# Fitting an antibody to a DUF4258 domain

An arginine at the start of a helix offered a positive charge to an antibody Fv designed against this target, a bacterial DUF4258 domain-containing protein. All structures and changes in binding described here came from computer predictions, not measurements.

Target sequence: MHCKQIILSRHAVQRMFTRGIPVSEVESVIQQGQMIEDYPDDHPYPSCLLLGESPEIPLHVVVAMDEGDGRCIVVTTYRPSPDQWHLDNKTRKP

Starting antibody: VH: EVQLVQSGAEVKKPGESLKISCKGSGYTSTILQDGWVRQMPGKGLEWMGMINDSNGKKYYSEKFKVQVTISADKSISTAYLQWSSLKASDTAMYYCARADLLDYGIFVYWGQGTLVTVSS VL: DIVMTQTPLSLSVTPGQPASISCRSSQSVLSKFGDNALHWYLQKPGQSPQLLIYEGDLRASGVPDRFSGSGSGTDFTLKISRVEAEDVGVYYCMQALQPPYTFGQGTKVEIK

A model of the two together, with the target as the first chain:
Amino acid sequence: MHCKQIILSRHAVQRMFTRGIPVSEVESVIQQGQMIEDYPDDHPYPSCLLLGESPEIPLHVVVAMDEGDGRCIVVTTYRPSPDQWHLDNKTRKP
Amino acid sequence: EVQLVQSGAEVKKPGESLKISCKGSGYTSTILQDGWVRQMPGKGLEWMGMINDSNGKKYYSEKFKVQVTISADKSISTAYLQWSSLKASDTAMYYCARADLLDYGIFVYWGQGTLVTVSS
Amino acid sequence: DIVMTQTPLSLSVTPGQPASISCRSSQSVLSKFGDNALHWYLQKPGQSPQLLIYEGDLRASGVPDRFSGSGSGTDFTLKISRVEAEDVGVYYCMQALQPPYTFGQGTKVEIK
Repeated sequence: MHCKQIILSRHAVQRMFTRGIPVSEVESVIQQGQMIEDYPDDHPYPSCLLLGESPEIPLHVVVAMDEGDGRCIVVTTYRPSPDQWHLDNKTRKP
Repeated sequence: EVQLVQSGAEVKKPGESLKISCKGSGYTSTILQDGWVRQMPGKGLEWMGMINDSNGKKYYSEKFKVQVTISADKSISTAYLQWSSLKASDTAMYYCARADLLDYGIFVYWGQGTLVTVSS
Repeated sequence: DIVMTQTPLSLSVTPGQPASISCRSSQSVLSKFGDNALHWYLQKPGQSPQLLIYEGDLRASGVPDRFSGSGSGTDFTLKISRVEAEDVGVYYCMQALQPPYTFGQGTKVEIK
């Protein structure tokens, strides 16, 4: 994903703190991660779900795109739970 | 320090037009959502609508969709609420509120309010 | 539209005692990422509203820790562990899952 600027929303910062997720890991996922879901109709900007490259320490990052300015806003981030995600961390469980 | 300053109180007659403003200063971000909230005398808060300042996209409550126009001038950090023809039932306090970044309607910043009085 | 219902609409509290305000939504306000789009505002007498709690349980900057939020989906609670004179005003919940955003009716908190 190519972003002119990466911006952390207030609630993303708060959730990163409580979940122990370092900023450097979030930035790595944005640069080198895989888009696994696309949300073109999200309000107020389209967004997507990215998966980090490390299968041993999986990370999901939700990024919104301000298409006008090339800015990427981190909406939220979390470790995918095996209760909600299959082993590949890409497919939701029913 | 972030501040929202609204235009002054207005006394109008039914049928007149009106445009009120909300000017912001002290921001560190340029991704803002400007919302407008009505409070009728002695009543609760009503969300009227909002505008995303980056792409100009607008969202209105159905109640207000044809009653008002919401707009913004990004270059001067100012949002506007406009009526083409006021009614006595438009008498209320009007607040502007701003959400910073994509904080999903988390309105951290509020203007002081603009009292609009419409009487025949 | 998502309807927000607050209970009680009025609350009279002895200083130093706890207070609790309920907010119920007509449909879940839980986002697809597990975050609740439910925020609490306080409007003190003669003032603009101010943010207290966002996303159900996160305190806004400068808000004392005697304020706490809880709940998920459709049922939310704002608690004040020890009410002080400066806490007087009208408390509103608001959903921001989807436009149009909607407020509850408000809960007036007074000191008796």

Numbering runs sequentially along each chain, without an antibody numbering scheme. The arginine, target R10, shared its helix with H11, R15 and R19. Nearby lay strands bearing Y39, V62, I73 and V75, and a loop containing D42 through Y45. Each step altered the parent, meaning the best design so far.

## The heavy chain at the target's loop and strands

In step 1, heavy-chain L102P ranked about level with the parent. The leucine, in CDR-H3, had rested against target P44, Y45 and I73, whereas proline found no lasting contact. New bonds from heavy-chain D100 and Y109 to target R10 may have compensated. The change was not kept.

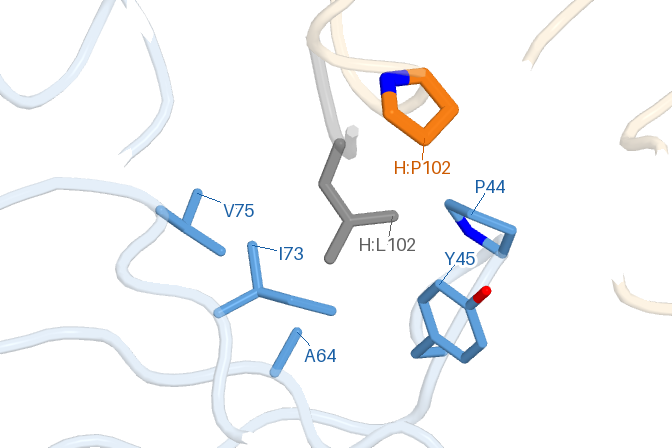
Heavy-chain L102P near target P44, Y45 and I73, with the old side chain gray, the new one orange and target residues blue. Throughout, dashed lines are the polar contacts of just the one model drawn; the text counts only contacts that most of the models share.

Step 2 combined heavy-chain Y59N and L102Q, and scored much like the parent, which stayed. Glutamine preserved the leucine's contacts, reached target A64 and hydrogen-bonded to the backbone of target Y45. In CDR-H2, the smaller asparagine only grazed target H43, so a gain and a loss may have cancelled.

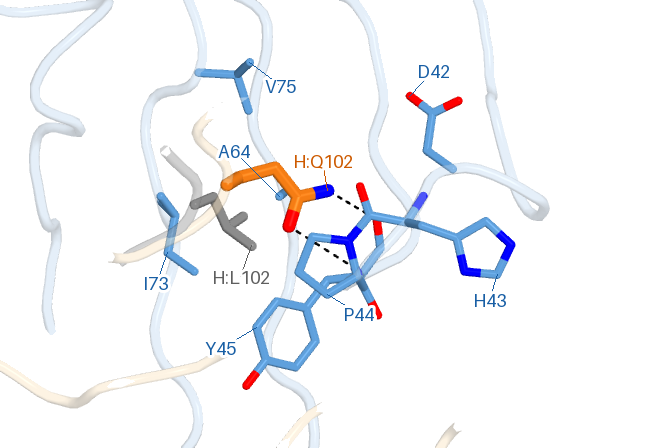
Heavy-chain L102Q among target P44, Y45, A64 and I73.

Heavy-chain N52Y, in step 3, ranked far higher and became the parent. The CDR-H2 asparagine had hydrogen-bonded to target Y45; tyrosine lay against target H43 and P44 instead. Its broad face probably suited the histidine and proline rings. Heavy-chain D103 and Y104 also gained hydrogen bonds, to target H11 and the H43 backbone respectively, although heavy-chain S54 lost its contacts.

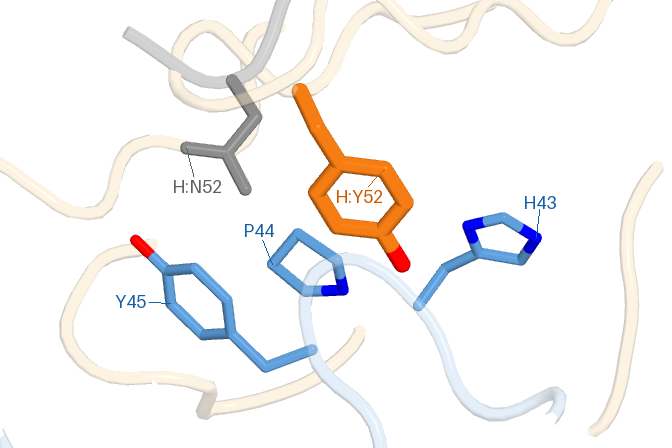
Heavy-chain N52Y beside target H43, P44 and Y45.

Step 4 introduced heavy-chain L102D, which scored far below the parent and was dropped. Packing against target P44 and I73 gave way to glancing contact with H11 and V75, and the antibody shifted on the target. Since proline and glutamine had been tolerated in the earlier parent, the likely cost was placing a charge against a nonpolar patch.

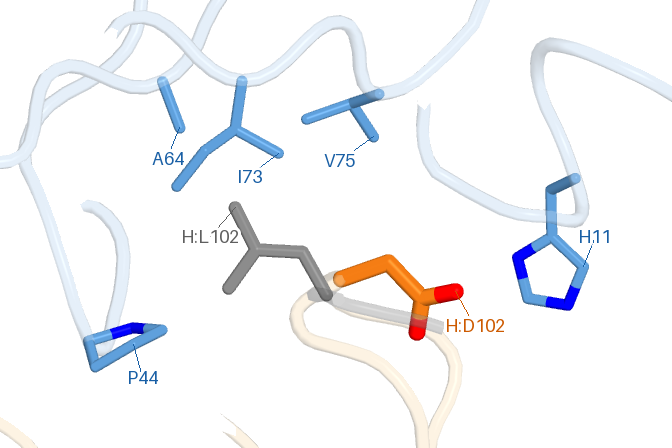
Heavy-chain L102D with target H11, P44, I73 and V75.

## The helix and its surroundings

In step 5, heavy-chain L101D and Y104F together ranked far lower and were discarded. Aspartate exchanged the leucine's contact with target S9 for a salt bridge to R10. Phenylalanine still touched target P44 but, lacking a hydroxyl, lost the hydrogen bond to the H43 backbone. Heavy-chain D103 also lost its bond to target H11. An added salt bridge evidently did not guarantee a better design.

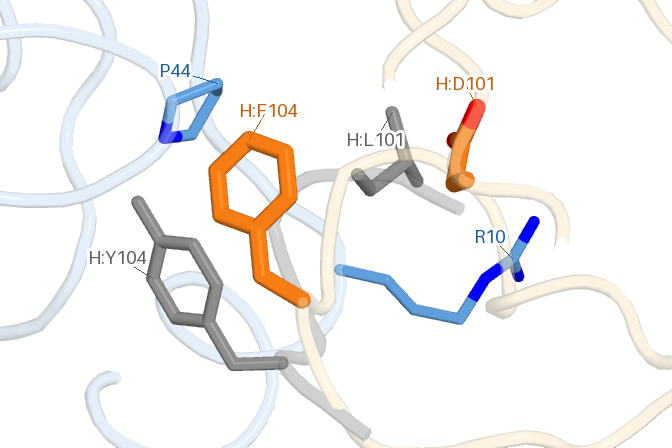
Heavy-chain L101D and Y104F near target R10 and P44, with the old binder laid onto the new pose.

Light-chain K32N and E55Q, paired in step 6, were expected to hurt and were not retained. The CDR-L1 lysine had formed a salt bridge with target D42 and leaned on Y39, while the CDR-L2 glutamate had paired with target R15. The neutral amides made hydrogen bonds to the target but neither salt bridge, suggesting that complementary charge mattered at one or both positions.

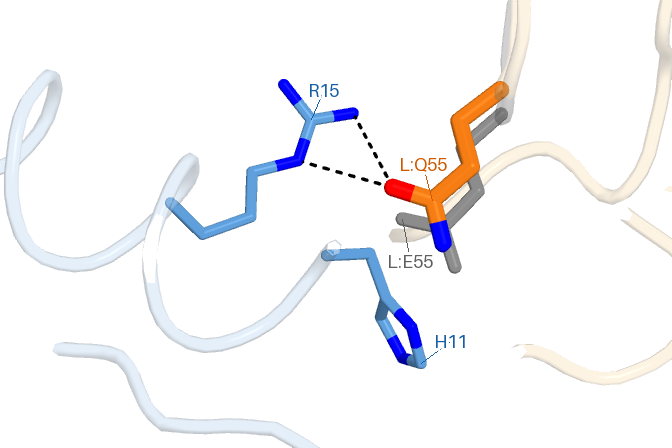
Light-chain E55Q beside target H11 and R15.

Step 7, heavy-chain D103N with V108P, scored far below the parent and was set aside. Asparagine stayed against target R10 but could not replace the aspartate's salt bridge, and proline gave up the valine's contact with that arginine. Heavy-chain Y104 also let go of target H43. Lost charge, an altered CDR-H3 shape or both could have been responsible.

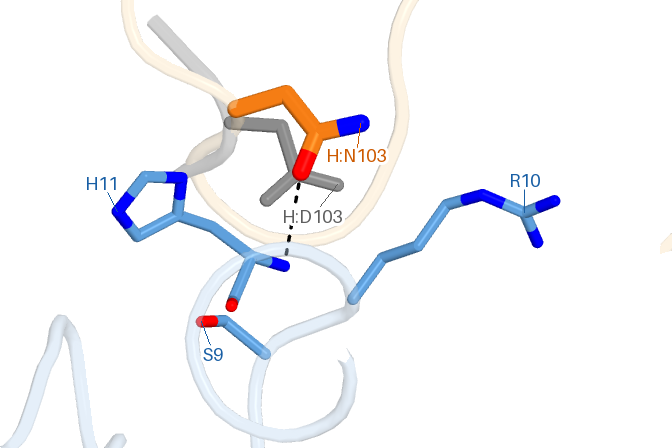
Heavy-chain D103N with target S9, R10 and H11.

With heavy-chain I31Q and I106T, step 8 ranked lower, and the parent stood. The CDR-H1 isoleucine had spanned target Y45, R71 and I73, whereas glutamine engaged only R71. In CDR-H3, threonine left target H11 and merely brushed R10. Polar side chains seemingly replaced this nonpolar packing poorly.

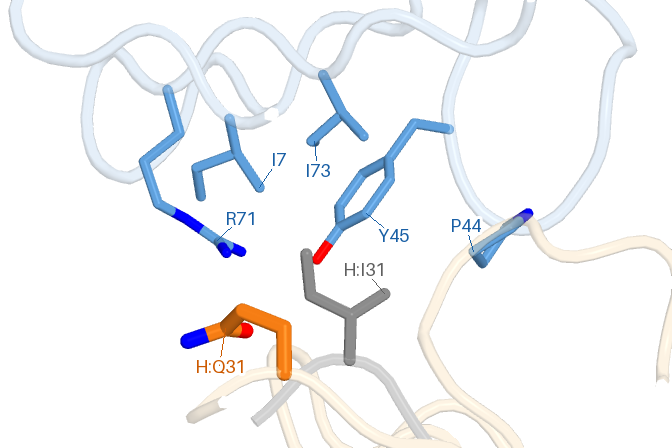
Heavy-chain I31Q near target Y45, R71 and I73.

Step 9 joined heavy-chain Y104P to light-chain K32R; the pair scored below the parent and was dropped. Arginine reproduced the lysine's contacts with target Y39, D42 and R92. Proline, however, lost the tyrosine's hold on target H43 and P44, and neighboring CDR-H3 residues lost contact with target S9, R10 and H11, making it the likelier cause.

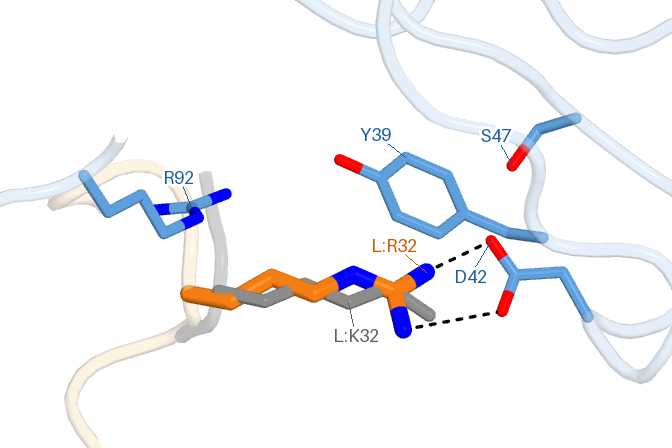
Light-chain K32R among target Y39, D42 and R92.

Step 10 joined light-chain K32R to light-chain A60E; this pair scored above the parent and was carried forward. Arginine again kept the lysine's partners. Where alanine had made no stable contact, glutamate formed a salt bridge with target R10 and a hydrogen bond with H11, while heavy-chain D103 moved from target R10 to S9. An extra acid plausibly suited the basic helix, though neither change was tested alone.

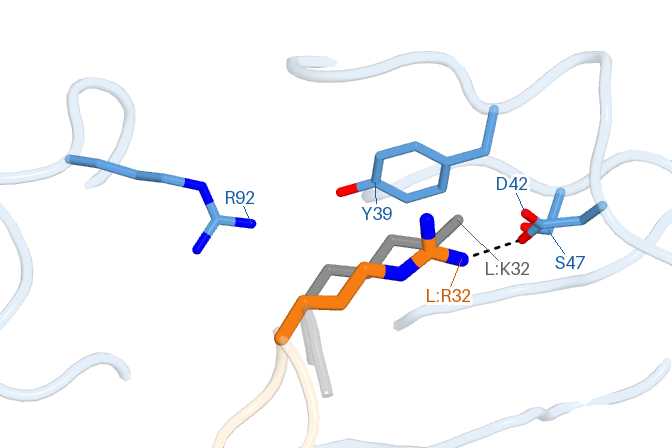
Light-chain K32R with target Y39, D42, S47 and R92.

## The light-chain loops and the aromatic contacts

In step 11, heavy-chain Y52I and light-chain F33V ranked far lower and were rejected. Isoleucine retained target P44 but lost H43. The CDR-L1 phenylalanine had nestled among target Y39, V62, T76 and Y78, of which valine reached only V62 and Y78. Both replacements were hydrophobic, so size or ring shape probably mattered at one or both sites.

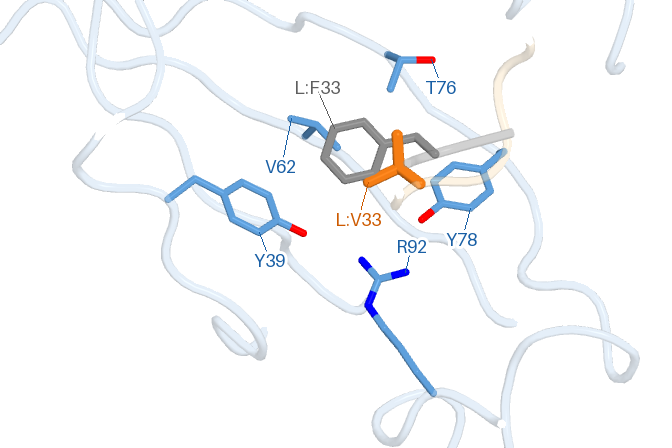
Light-chain F33V among target Y39, V62, T76 and Y78.

Light-chain D35E and L58Y, in step 12, were expected to help and entered the parent. Glutamate kept the salt bridge to target R19 and the hydrogen bond to T76, and its longer side chain also packed against both. Tyrosine covered target R15 and T18, as leucine had. The larger residues may have fitted the same partners more closely, but their contributions could not be separated.

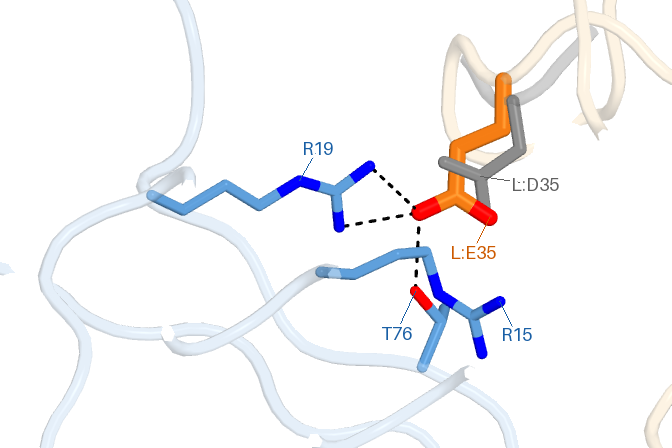
Light-chain D35E near target R15, R19 and T76.

Step 13 made light-chain F33S and Y58E, which ranked lower and were not kept. Of the phenylalanine's partners, serine retained only target Y78. Glutamate lost the tyrosine's contacts with target R15 and T18 and formed no steady salt bridge, despite the nearby arginine. Reduced packing was the probable cost.

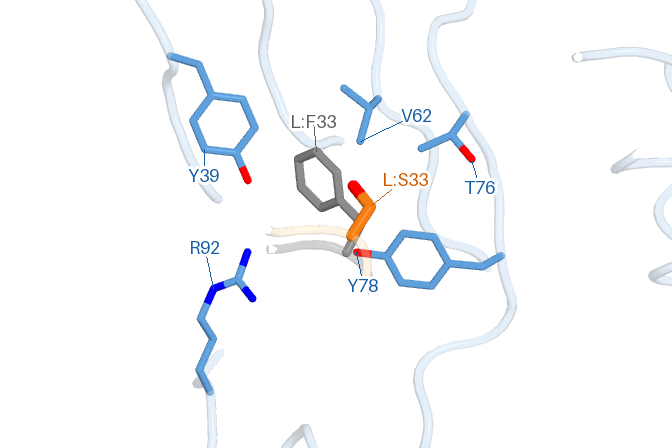
Light-chain F33S with target Y39, V62, T76 and Y78.

## Hydrogen bonds around the target's histidines

Heavy-chain D103S and Y104N scored below the parent in step 14 and were discarded. Serine still hydrogen-bonded to target H11 but no longer to S9. Asparagine scarcely reached target H43, whose backbone the tyrosine had bonded to. The shorter side chains apparently could not span the same gaps.

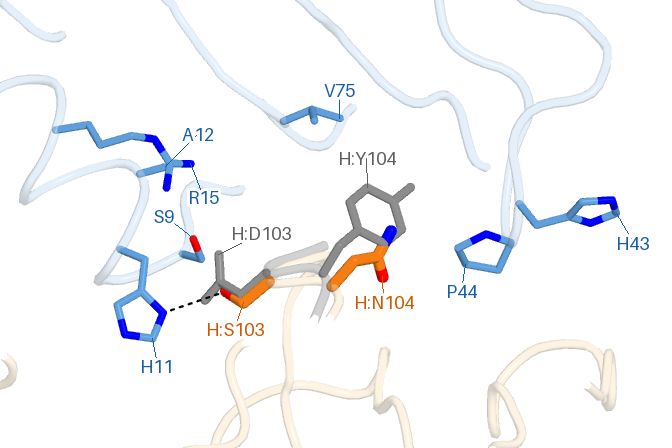
Heavy-chain D103S and Y104N near target S9, H11, H43 and P44.

In step 15, heavy-chain D103S with light-chain F33Q ranked far lower, leaving the parent in place. This time serine held neither target S9 nor H11. Glutamine touched target Y39 and V62 and hydrogen-bonded to Y39, but lost T76 and Y78. Weakening separate parts of the interface at once may explain the large drop.

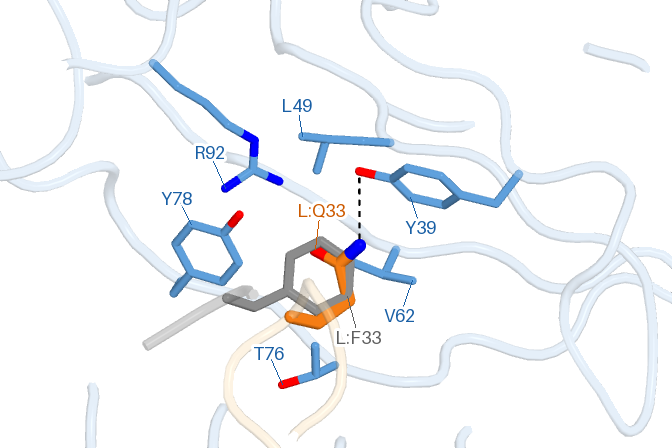
Light-chain F33Q among target Y39, V62, T76 and Y78.

Step 16 tested heavy-chain N55Y, which was expected to hurt and was not adopted. This CDR-H2 asparagine had hydrogen-bonded to target H43 and the P44 backbone. Tyrosine kept only the packing against P44, and heavy-chain Y52 and K57 lost contact with target H43. The bulky ring probably disturbed an arrangement that a small amide supported.

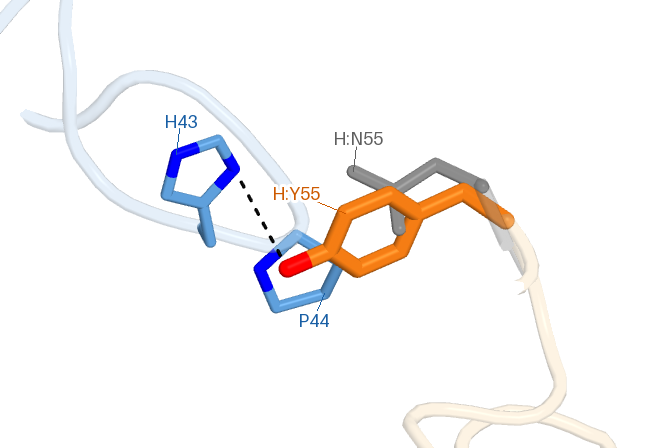
Heavy-chain N55Y beside target H43 and P44.

## The whole interface

The best design emerged from step 12. It carried heavy-chain N52Y and light-chain K32R, D35E, L58Y and A60E, ranked far above the starting antibody, and had a confidently predicted interface.

Final antibody: VH: EVQLVQSGAEVKKPGESLKISCKGSGYTSTILQDGWVRQMPGKGLEWMGMIYDSNGKKYYSEKFKVQVTISADKSISTAYLQWSSLKASDTAMYYCARADLLDYGIFVYWGQGTLVTVSS VL: DIVMTQTPLSLSVTPGQPASISCRSSQSVLSRFGENALHWYLQKPGQSPQLLIYEGDYRESGVPDRFSGSGSGTDFTLKISRVEAEDVGVYYCMQALQPPYTFGQGTKVEIK

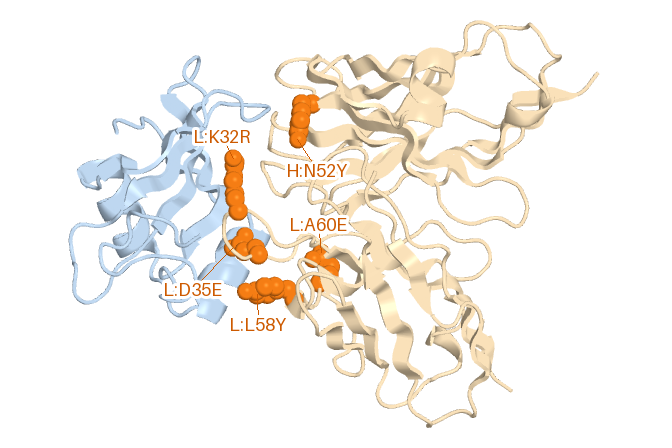
The final complex, with the target pale blue, the binder pale orange and side chains that differ from the start as orange spheres.

At target H43 and P44, the predictions favored an aromatic ring at heavy-chain 52, the only improvement traced to a single change. It was accompanied by a small hydrogen-bonding amide at heavy-chain 55 and a tyrosine at heavy-chain 104. Over the strands, they favored phenylalanine at light-chain 33, isoleucine at heavy-chain 31 and an uncharged residue at heavy-chain 102.

Along the basic helix, the favored design placed acids at light-chain 35, 55 and 60, opposite target R19, R15 and R10. Heavy-chain D103 bonded to target S9 and H11, and light-chain Y58 supplied packing. A positive residue at light-chain 32 matched target D42. Most of these preferences came from paired changes and were correspondingly less certain.

The predictions argued against shrinking the aromatic contacts, neutralizing the charged partners, adding a bulky ring at heavy-chain 55, or putting proline at heavy-chain 104 or 108. Designs with acids in place of packing residues at heavy-chain 101 or 102 or light-chain 58 also ranked lower, even on a site rich in arginine.